Design review of a minibinder against a TNFR-Cys domain-containing protein

The target is a bony vertebrate protein containing the cysteine-rich domain typical of the TNF receptor family. Its site consists mostly of loops, with a little strand and helix. All complexes described here are models, and every binding outcome is a prediction drawn from them, not a measurement.

Target sequence: MDCSQTQYYLSGDCHPCLQCGPGQELSEDCGYGSGWSASCIPCSVKTYKEGWGYHNCKFCQSCKRINRHQKSLCTSKSNAICGECLPGFYSKTRMDGLQELECMPCGPSSTTEQQCSRKSQKSLAQD

Starting binder, 64 residues: GAAIYRILARKFPRAISKVGNQLEGMTTNRMLRKLLRFYRKEYRETGDMKTLAIIEELEEMLAQ

In silico complex, binder last:
């Protein structure tokens, strides 16, 4: 008896794997016969899960690593929300009209970007 | 099958070089889950943004 991708084997039969809710994921892989002891556990640090399902918690985005202000913190149930580019950075618009997630440093090749003007680059980082 | 494996080998060469022989005979979703586990472990250890992008692509493929 071959159990499906969402079933584990126990005592001669295939049984459905647990689906975990928001903020939870399976303690071990479950499916294809494995995972009879899998249970729902809280998302680990810096991970989140917004809905029900068999998938693992996803990694939180880091606003600092993409050079953006932080608007909200990541919680076990929701991703972080990032805001505008940090001072000295700008975001490009992609060819499909969407903004690039990562903000790029201002420099010689970005002098025409509104976000890289002297007003936009003025920050409180002065001594 | 073999066609799926070749596609995955082109997209995820580092994982295939390490665990590719373990994927023999697996279904597509089972292969994707193994690859995802490999890259999630790597990301926890390194924090590499390129690895995170790979994880997100694998997650999208599994959500289909």
């Amino acid at each position: 008896m071959d159990c499906s991708q969402t079933q584990y084997y126990l005592s001669g039969d295939c049984h459905p794997c647990l689906q975990c809710g928001p903020g939870q994921e399976l303690s071990e892989d479950c499916g294809y016969g494995s995972g009879w002891s899998a249970s729902c556990i809280p998302c680990s640090v810096k991970t989140y899960k917004e809905g029900w399902g068999y998938h693992n918690c996803k990694f939180c985005q880091s606003c600092k690593r993409i050079n953006r202000h932080q608007k909200s913190l990541c919680t076990s149930k929701s991703n972080a929300i990032c805001g505008e580019c940090l001072p000295g950075f700008y975001s490009k618009t992609r060819m499909d009209g969407l903004q690039e997630l990562e903000c790029m440093p201002c420099g010689p090749s970005s002098t025409t970007e509104q976000q890289c003007s002297r007003k936009s680059q003025k920050s409180l980082a002065q001594d | 099958g073999a066609a799926i494996y070749r596609i995955l080998a082109r997209k995820f060469p580092r994982a295939i070089s390490k665990v590719g022989n373990q994927l023999e005979g697996m279904t597509t979703n089972r292969m994707l889950r193994k690859l995802l586990r490999f890259y999630r472990k790597e990301y926890r250890e390194t924090g590499d943004m390129k690895t995170l992008a790979i994880i997100e692509e694998l997650e999208e493929m599994l959500a289909q």

The starting binder meets the target through helices 3 and 4 and the loops flanking helix 3. The early part of helix 3 faces target Gln5, Asp29, Cys30 and Tyr32. Its later part and helix 4 face target Glu25, Ser44, Asn56 through Phe59, and Arg65. Each mutant is made from, and compared with, the current lead, initially this design. Substitutions always refer to the binder.

The first mutant is Ile55Val, in helix 4, and predicted binding is greatly improved. Both side chains rest against target Phe59, so the contacts alone do not explain the gain. Valine keeps the branched, nonpolar character with one carbon fewer, and may let the ring settle more comfortably. This becomes the current lead.

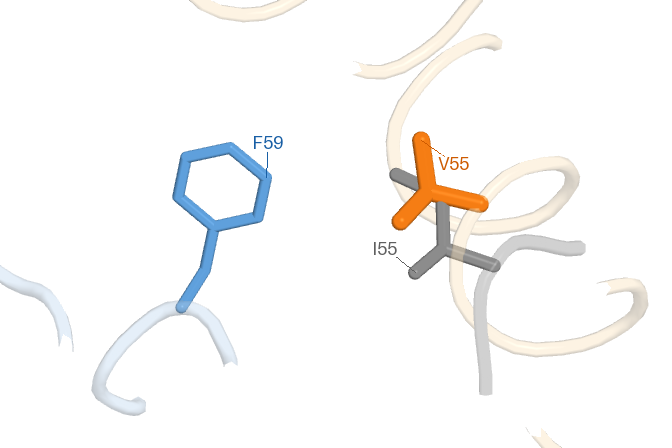
Ile55Val beside target Phe59, with the old side chain in gray, the new one in orange and target residues in blue. The close-ups each come from a single predicted structure, whose polar contacts are dashed; some don't hold up in repeat predictions, and the text doesn't count them.

Arg40Phe with Arg44Lys, both in helix 3, is strongly disfavored by the calculation. In the lead, Arg40 forms a salt bridge with target Glu25, hydrogen bonds to the Cys57 backbone and lies against Asn56 and Phe59. Binder Arg44 hydrogen bonds to target Ser44 and also touches Phe59. The mutant has no reliable modeled placement. Phenylalanine cannot supply arginine's polar bonds and lysine has less reach, but their effects cannot be separated.

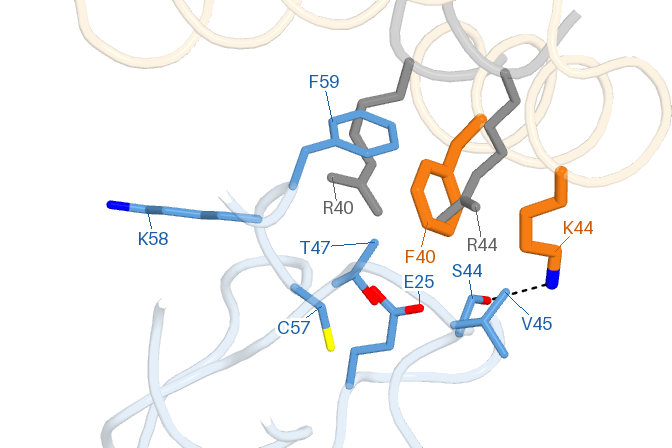
Arg40Phe and Arg44Lys near target Glu25, Ser44, Cys57 and Phe59.

With Val19Leu in helix 2 and Gly47Ser in the loop after helix 3, computed binding goes up. Position 19 makes no persistent target contact either way, and serine retains glycine's backbone hydrogen bond to target Arg65. Better internal packing or a less flexible loop could be responsible, though the contacts show no cause. Both substitutions are carried forward.

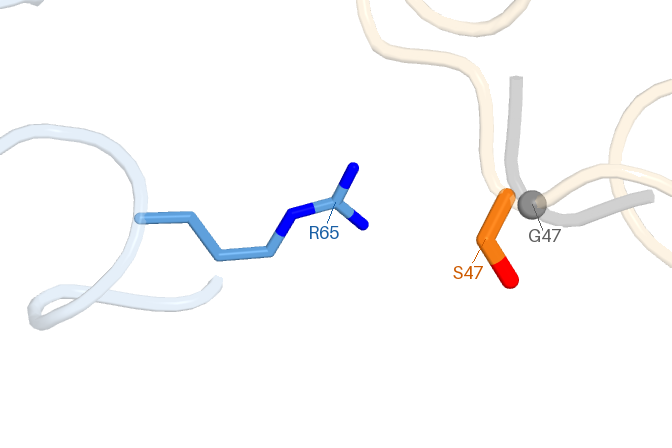
Gly47Ser beside target Arg65.

Asn29Asp in helix 3, paired with Met49Phe in helix 4, leaves predicted binding essentially unchanged. Binder Asn29 hydrogen bonds to target Gln5 and Tyr32, while aspartate, lacking the amide donor, keeps only the bond to Tyr32. Phenylalanine lies against target Arg65 as methionine did, but binder Ser47 loses its backbone bond to that residue. Neither substitution is kept.

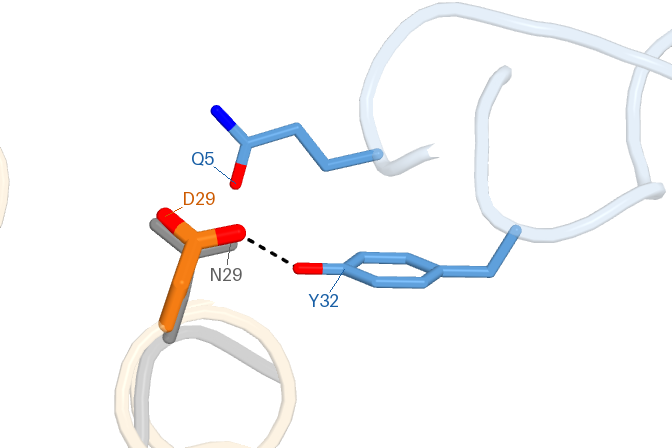
Asn29Asp near target Gln5 and Tyr32.

The combination of Arg33Glu in helix 3 and Met49Leu is predicted to be very damaging. In the lead, Arg33 hydrogen bonds to the backbones of target Gln5 and Cys30 and leans on Tyr32, while Met49 contacts target Arg65. The mutant cannot be placed with confidence. Glutamate cannot donate to backbone carbonyls and brings negative charge near target Asp29, making it the likelier cause, although leucine may contribute.

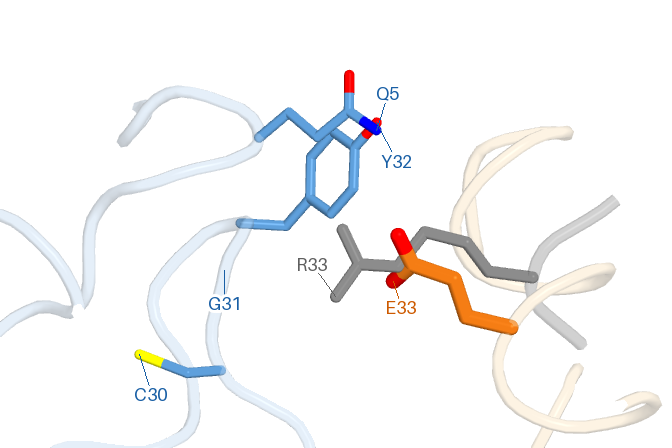
Arg33Glu near target Gln5, Cys30, Gly31 and Tyr32.

Val55Ile restores the original helix 4 residue, and predicted binding is reduced. Isoleucine still touches target Phe59, but the distant hydrogen bond from binder Asn29 to target Tyr32 disappears. The extra carbon may shift how the whole binder sits. Valine stays, now preferred in both directions of the exchange.

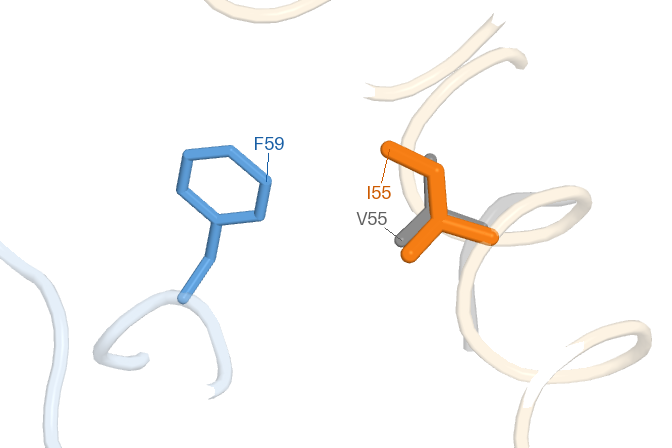
Val55Ile beside target Phe59.

Computed binding goes down with Arg40Glu in helix 3. In this lead, arginine contacts target Asn56 and Phe59 and hydrogen bonds to the Cys57 backbone. Glutamate keeps only the Phe59 contact, and binder Asn29 again loses its bond to target Tyr32. A shorter side chain with no hydrogen bond donor seems poorly suited to this spot.

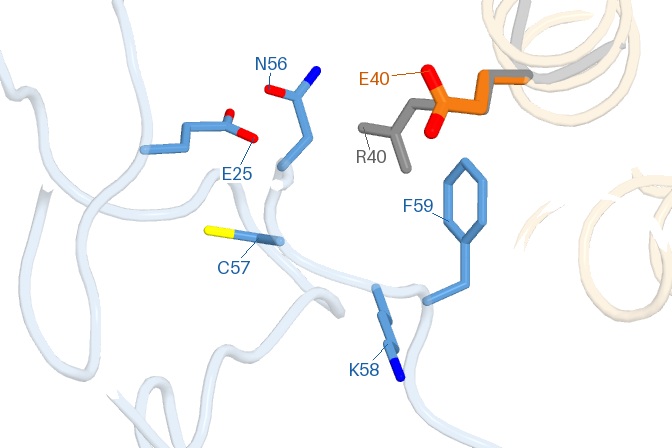
Arg40Glu near target Glu25, Asn56, Cys57 and Phe59.

Arg37Lys and Glu45Lys, both in helix 3, are together predicted to be advantageous. Lys37 preserves the salt bridge to target Asp29, though not arginine's additional packing there, and position 45 has no lasting target contact before or after. Elsewhere, binder Arg44 regains its hydrogen bond to target Ser44. The added positive charge may suit the site's acidic residues, but neither substitution can be credited alone. The pair joins the current lead.

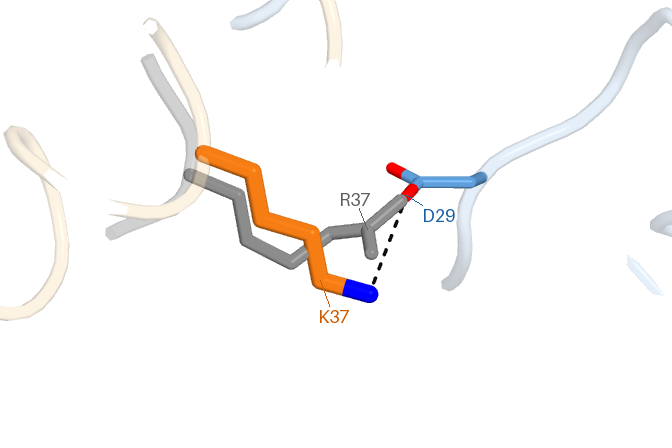
Arg37Lys beside target Asp29.

Asn29Leu in helix 3 with Leu52Tyr in helix 4 is disfavored by the calculation. Leu29 gives up the hydrogen bond to target Tyr32 and only grazes that residue and Gln5. Tyr52 keeps leucine's contact with target Phe59 and reaches Gln61, bonding to its backbone, while binder Met49 gains contact with target Ile66. However, hydrogen bonds from binder Thr27 to target Tyr32 and from binder Tyr43 to target Arg65 are lost. The new contacts apparently do not compensate.

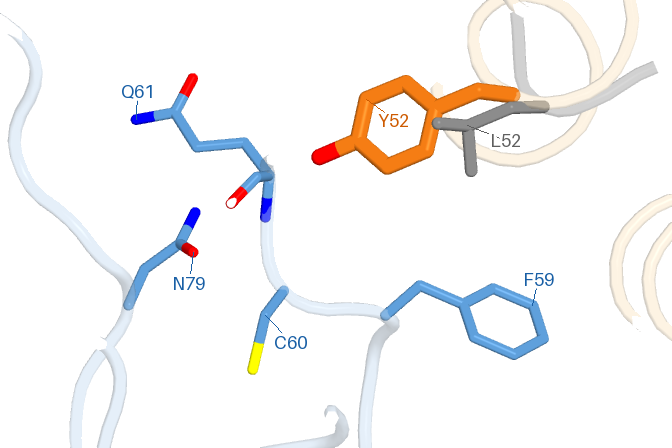
Leu52Tyr near target Phe59, Cys60, Gln61 and Asn79.

For Phe38Ala with Arg44Lys, both in helix 3, predicted binding is reduced. Lys44 still touches target Phe59 but lacks arginine's hydrogen bond to target Ser44, and binder Thr27 loses its bond to target Tyr32. Position 38 has no consistent target contact in either form, although removing its ring could loosen the binder's core. Either substitution might account for the decline.

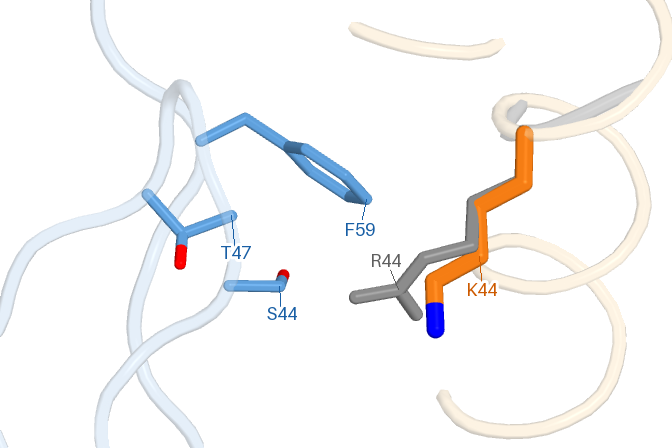
Arg44Lys near target Ser44, Thr47 and Phe59.

Arg40Glu is tried again on the updated lead, and computed binding falls sharply. Here Arg40 has a salt bridge to target Glu25 alongside its contacts with Asn56, Cys57 and Phe59, and the mutant yields no dependable complex. Glutamate would put like charges together and remove the backbone bond, which plausibly explains the loss.

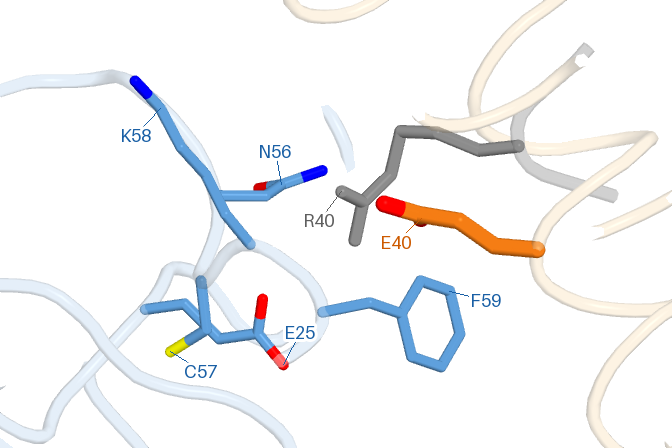
Arg40Glu near target Glu25, Asn56, Cys57 and Phe59.

Arg33Tyr with Lys37Asn, a turn apart in helix 3, greatly reduces predicted binding. The lead uses Arg33 to bond to the target Gln5 and Cys30 backbones and to touch Tyr32, and Lys37 to pair with target Asp29. The mutant's position is uncertain. Tyrosine is unlikely to reproduce arginine's bonding pattern, and the pair removes both positive charges near Asp29.

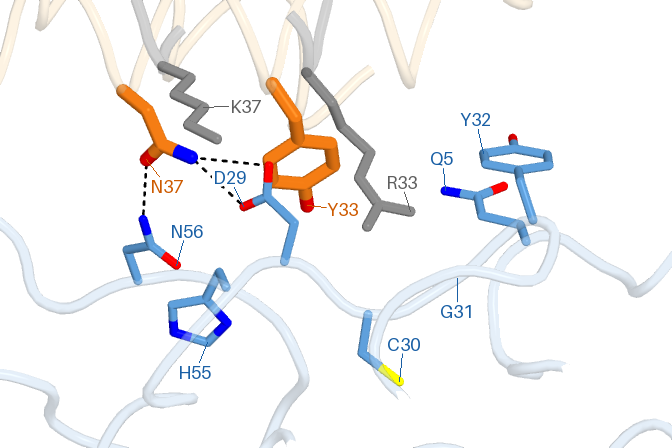
Arg33Tyr and Lys37Asn near target Gln5, Asp29, Cys30 and Tyr32.

The calculation strongly disfavors Lys37Arg in helix 3 combined with Glu59Tyr in helix 4. Before the change, Lys37 pairs with target Asp29 and binder Glu59 lies against target Lys58; afterward, no trustworthy arrangement emerges. Arginine bridged to Asp29 in earlier leads, so suspicion falls mainly on the bulky, neutral tyrosine.

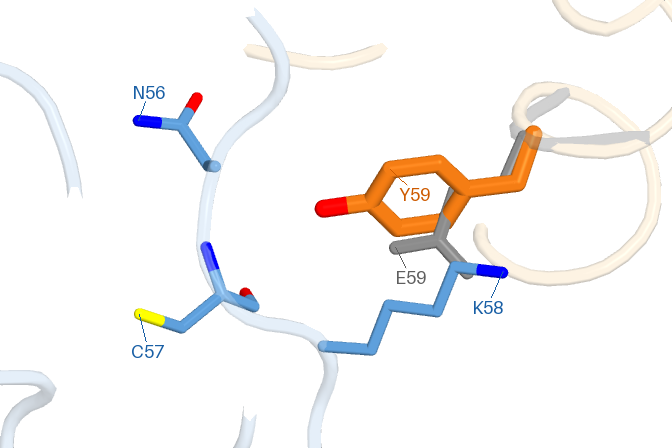
Glu59Tyr near target Asn56, Cys57 and Lys58, with the mutant laid onto the earlier design's pose.

Glu59Gly alone is predicted to be severely damaging. It removes the side chain that touches target Lys58, and the model no longer settles on a binding position. Glycine may also weaken helix 4. Like tyrosine, it lacks negative charge, so glutamate may provide useful attraction to the lysine even without a modeled salt bridge.

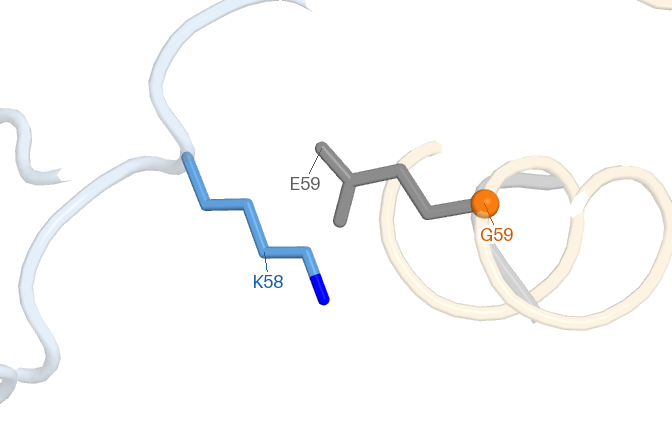
Glu59Gly beside target Lys58, with the mutant laid onto the earlier design's pose.

With Arg33Lys and Arg40Met in helix 3, computed binding drops steeply. The complex becomes too uncertain to assign contacts. Lysine keeps the charge but lacks the broad guanidinium group with which Arg33 spans the target Gln5 and Cys30 backbones. Methionine could mimic Arg40's nonpolar contact with target Phe59, but not its bonds to Glu25 and Cys57. Either loss could matter.

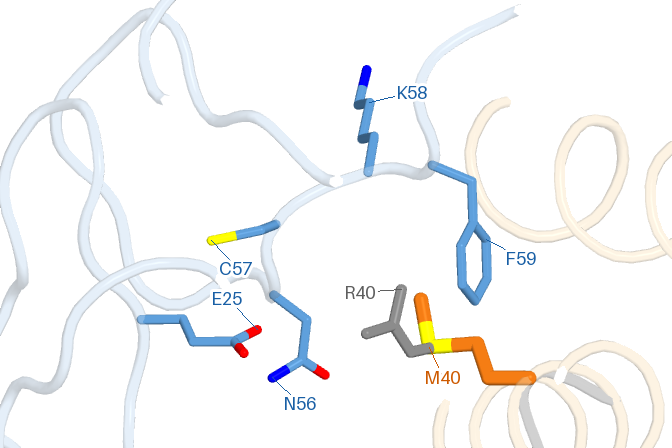
Arg40Met near target Glu25, Asn56, Cys57 and Phe59, with the mutant laid onto the earlier design's pose.

Lys37Ser, in helix 3, is predicted to be tolerated, with little change in binding. The short serine loses the salt bridge to target Asp29 and makes no regular target contact, but binder Arg33 takes over the pairing. This suggests that a neighbor can satisfy Asp29, and that Arg33Tyr mattered in the earlier pairing with Lys37Asn. The current lead keeps lysine.

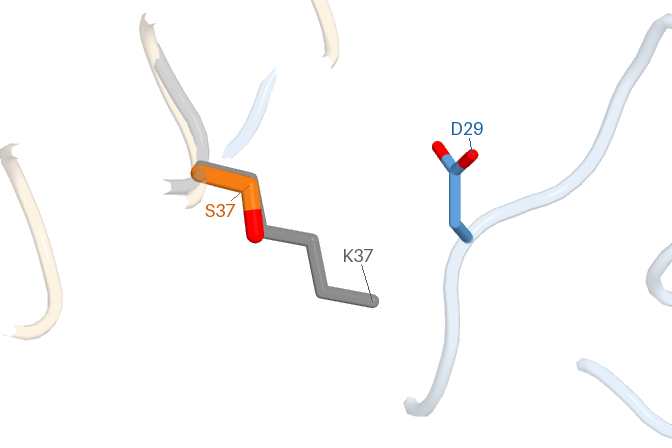
Lys37Ser beside target Asp29.

Arg30Tyr and Tyr43Leu, toward opposite ends of helix 3, together reduce predicted binding substantially. In the lead, Arg30 lies against target Tyr32, while Tyr43 touches target Phe59 and hydrogen bonds to Arg65. No credible placement is found for the mutant. Leucine lacks both ring and hydroxyl, and Tyr30 gives up a flexible cation beside an aromatic ring, so both are plausible causes.

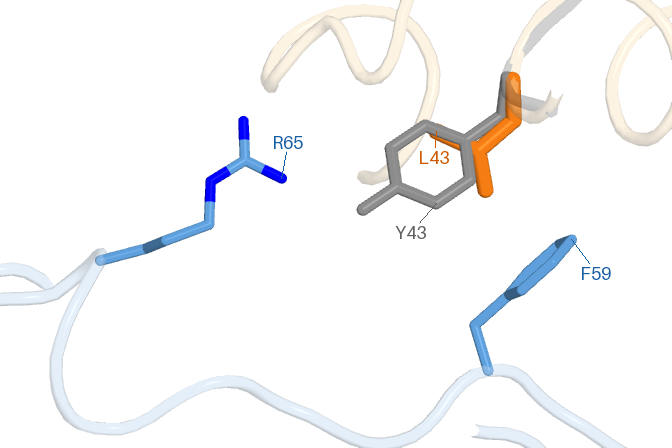
Tyr43Leu near target Phe59 and Arg65, with the mutant laid onto the earlier design's pose.

For Lys37Glu in helix 3 with Leu52Lys in helix 4, computed binding goes far down. The original residues pair with target Asp29 and cover target Phe59, respectively, and the mutant has no well-defined docking position. Unlike neutral serine, glutamate could repel Asp29, while lysine brings charge into a nonpolar contact. Their shares of the loss are unresolved.

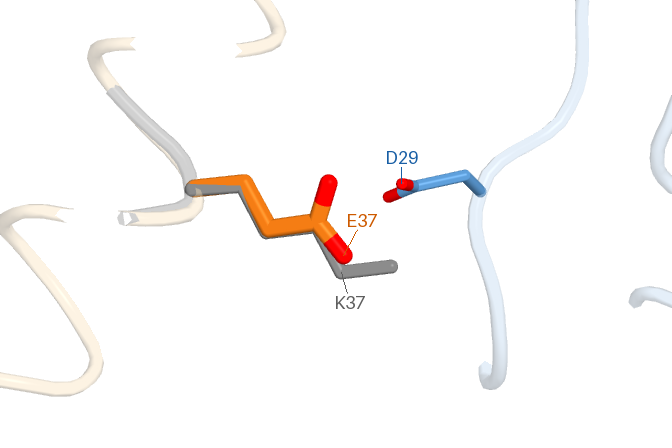
Lys37Glu beside target Asp29, with the mutant laid onto the earlier design's pose.

Arg40Asn with Arg44Tyr, in helix 3, is heavily disfavored by the calculation. It replaces both arginines that flank target Phe59 and bond to target Glu25, Cys57 and Ser44, and the resulting model is unreliable. Asparagine is probably too short to span Arg40's partners, and the rigid tyrosine may be unable to reach Ser44 as arginine does.

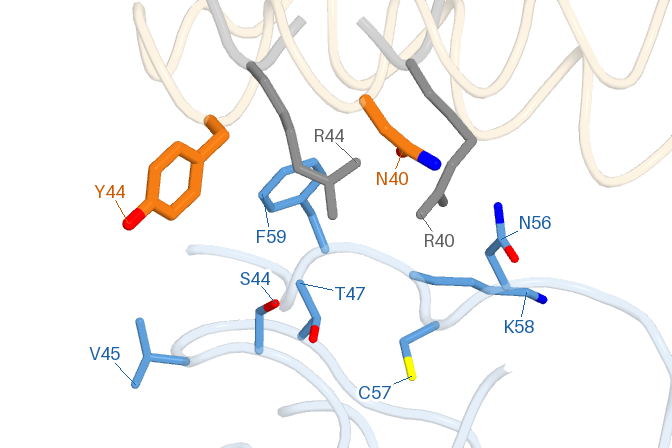
Arg40Asn and Arg44Tyr near target Ser44, Asn56, Cys57 and Phe59.

The best design overall carries Val19Leu, Arg37Lys, Glu45Lys, Gly47Ser and Ile55Val. Its predicted binding is much improved over the start, and its interface is modeled with confidence.

Final sequence: GAAIYRILARKFPRAISKLGNQLEGMTTNRMLRKLLKFYRKEYRKTSDMKTLAIVEELEEMLAQ

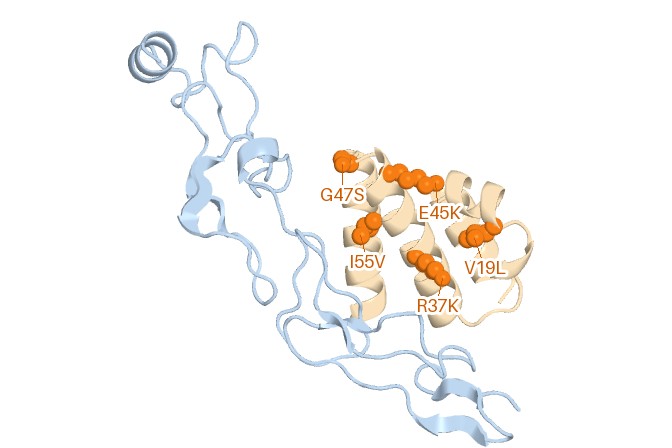
The whole final complex, with the target in pale blue, the binder in pale orange and side chains that differ from the start as orange spheres.

The predictions favor a binder that surrounds target Phe59 with Tyr43, Leu52, Val55 and the long side chains of Arg40 and Arg44. Single substitutions give the firmest guidance: valine over isoleucine at binder position 55, arginine over glutamate at 40, facing target Glu25 and the Cys57 backbone, and glutamate over glycine at 59, beside target Lys58.

Paired substitutions give less certain support for keeping binder Arg33 as a donor to the target backbone, Arg44 bonded to target Ser44, Tyr43 bonded to target Arg65, and Thr27, Asn29 and Arg30 around target Tyr32. Binder position 37 accepts lysine, arginine or serine, apparently provided that some positive side chain meets target Asp29. Near target Arg65, the favored design uses the Ser47 backbone and nonpolar Met49. The predictions argue against acidic residues facing target Glu25 or Asp29, against replacing leucine with a charged residue beside target Phe59, and against adding contacts at the expense of existing hydrogen bonds.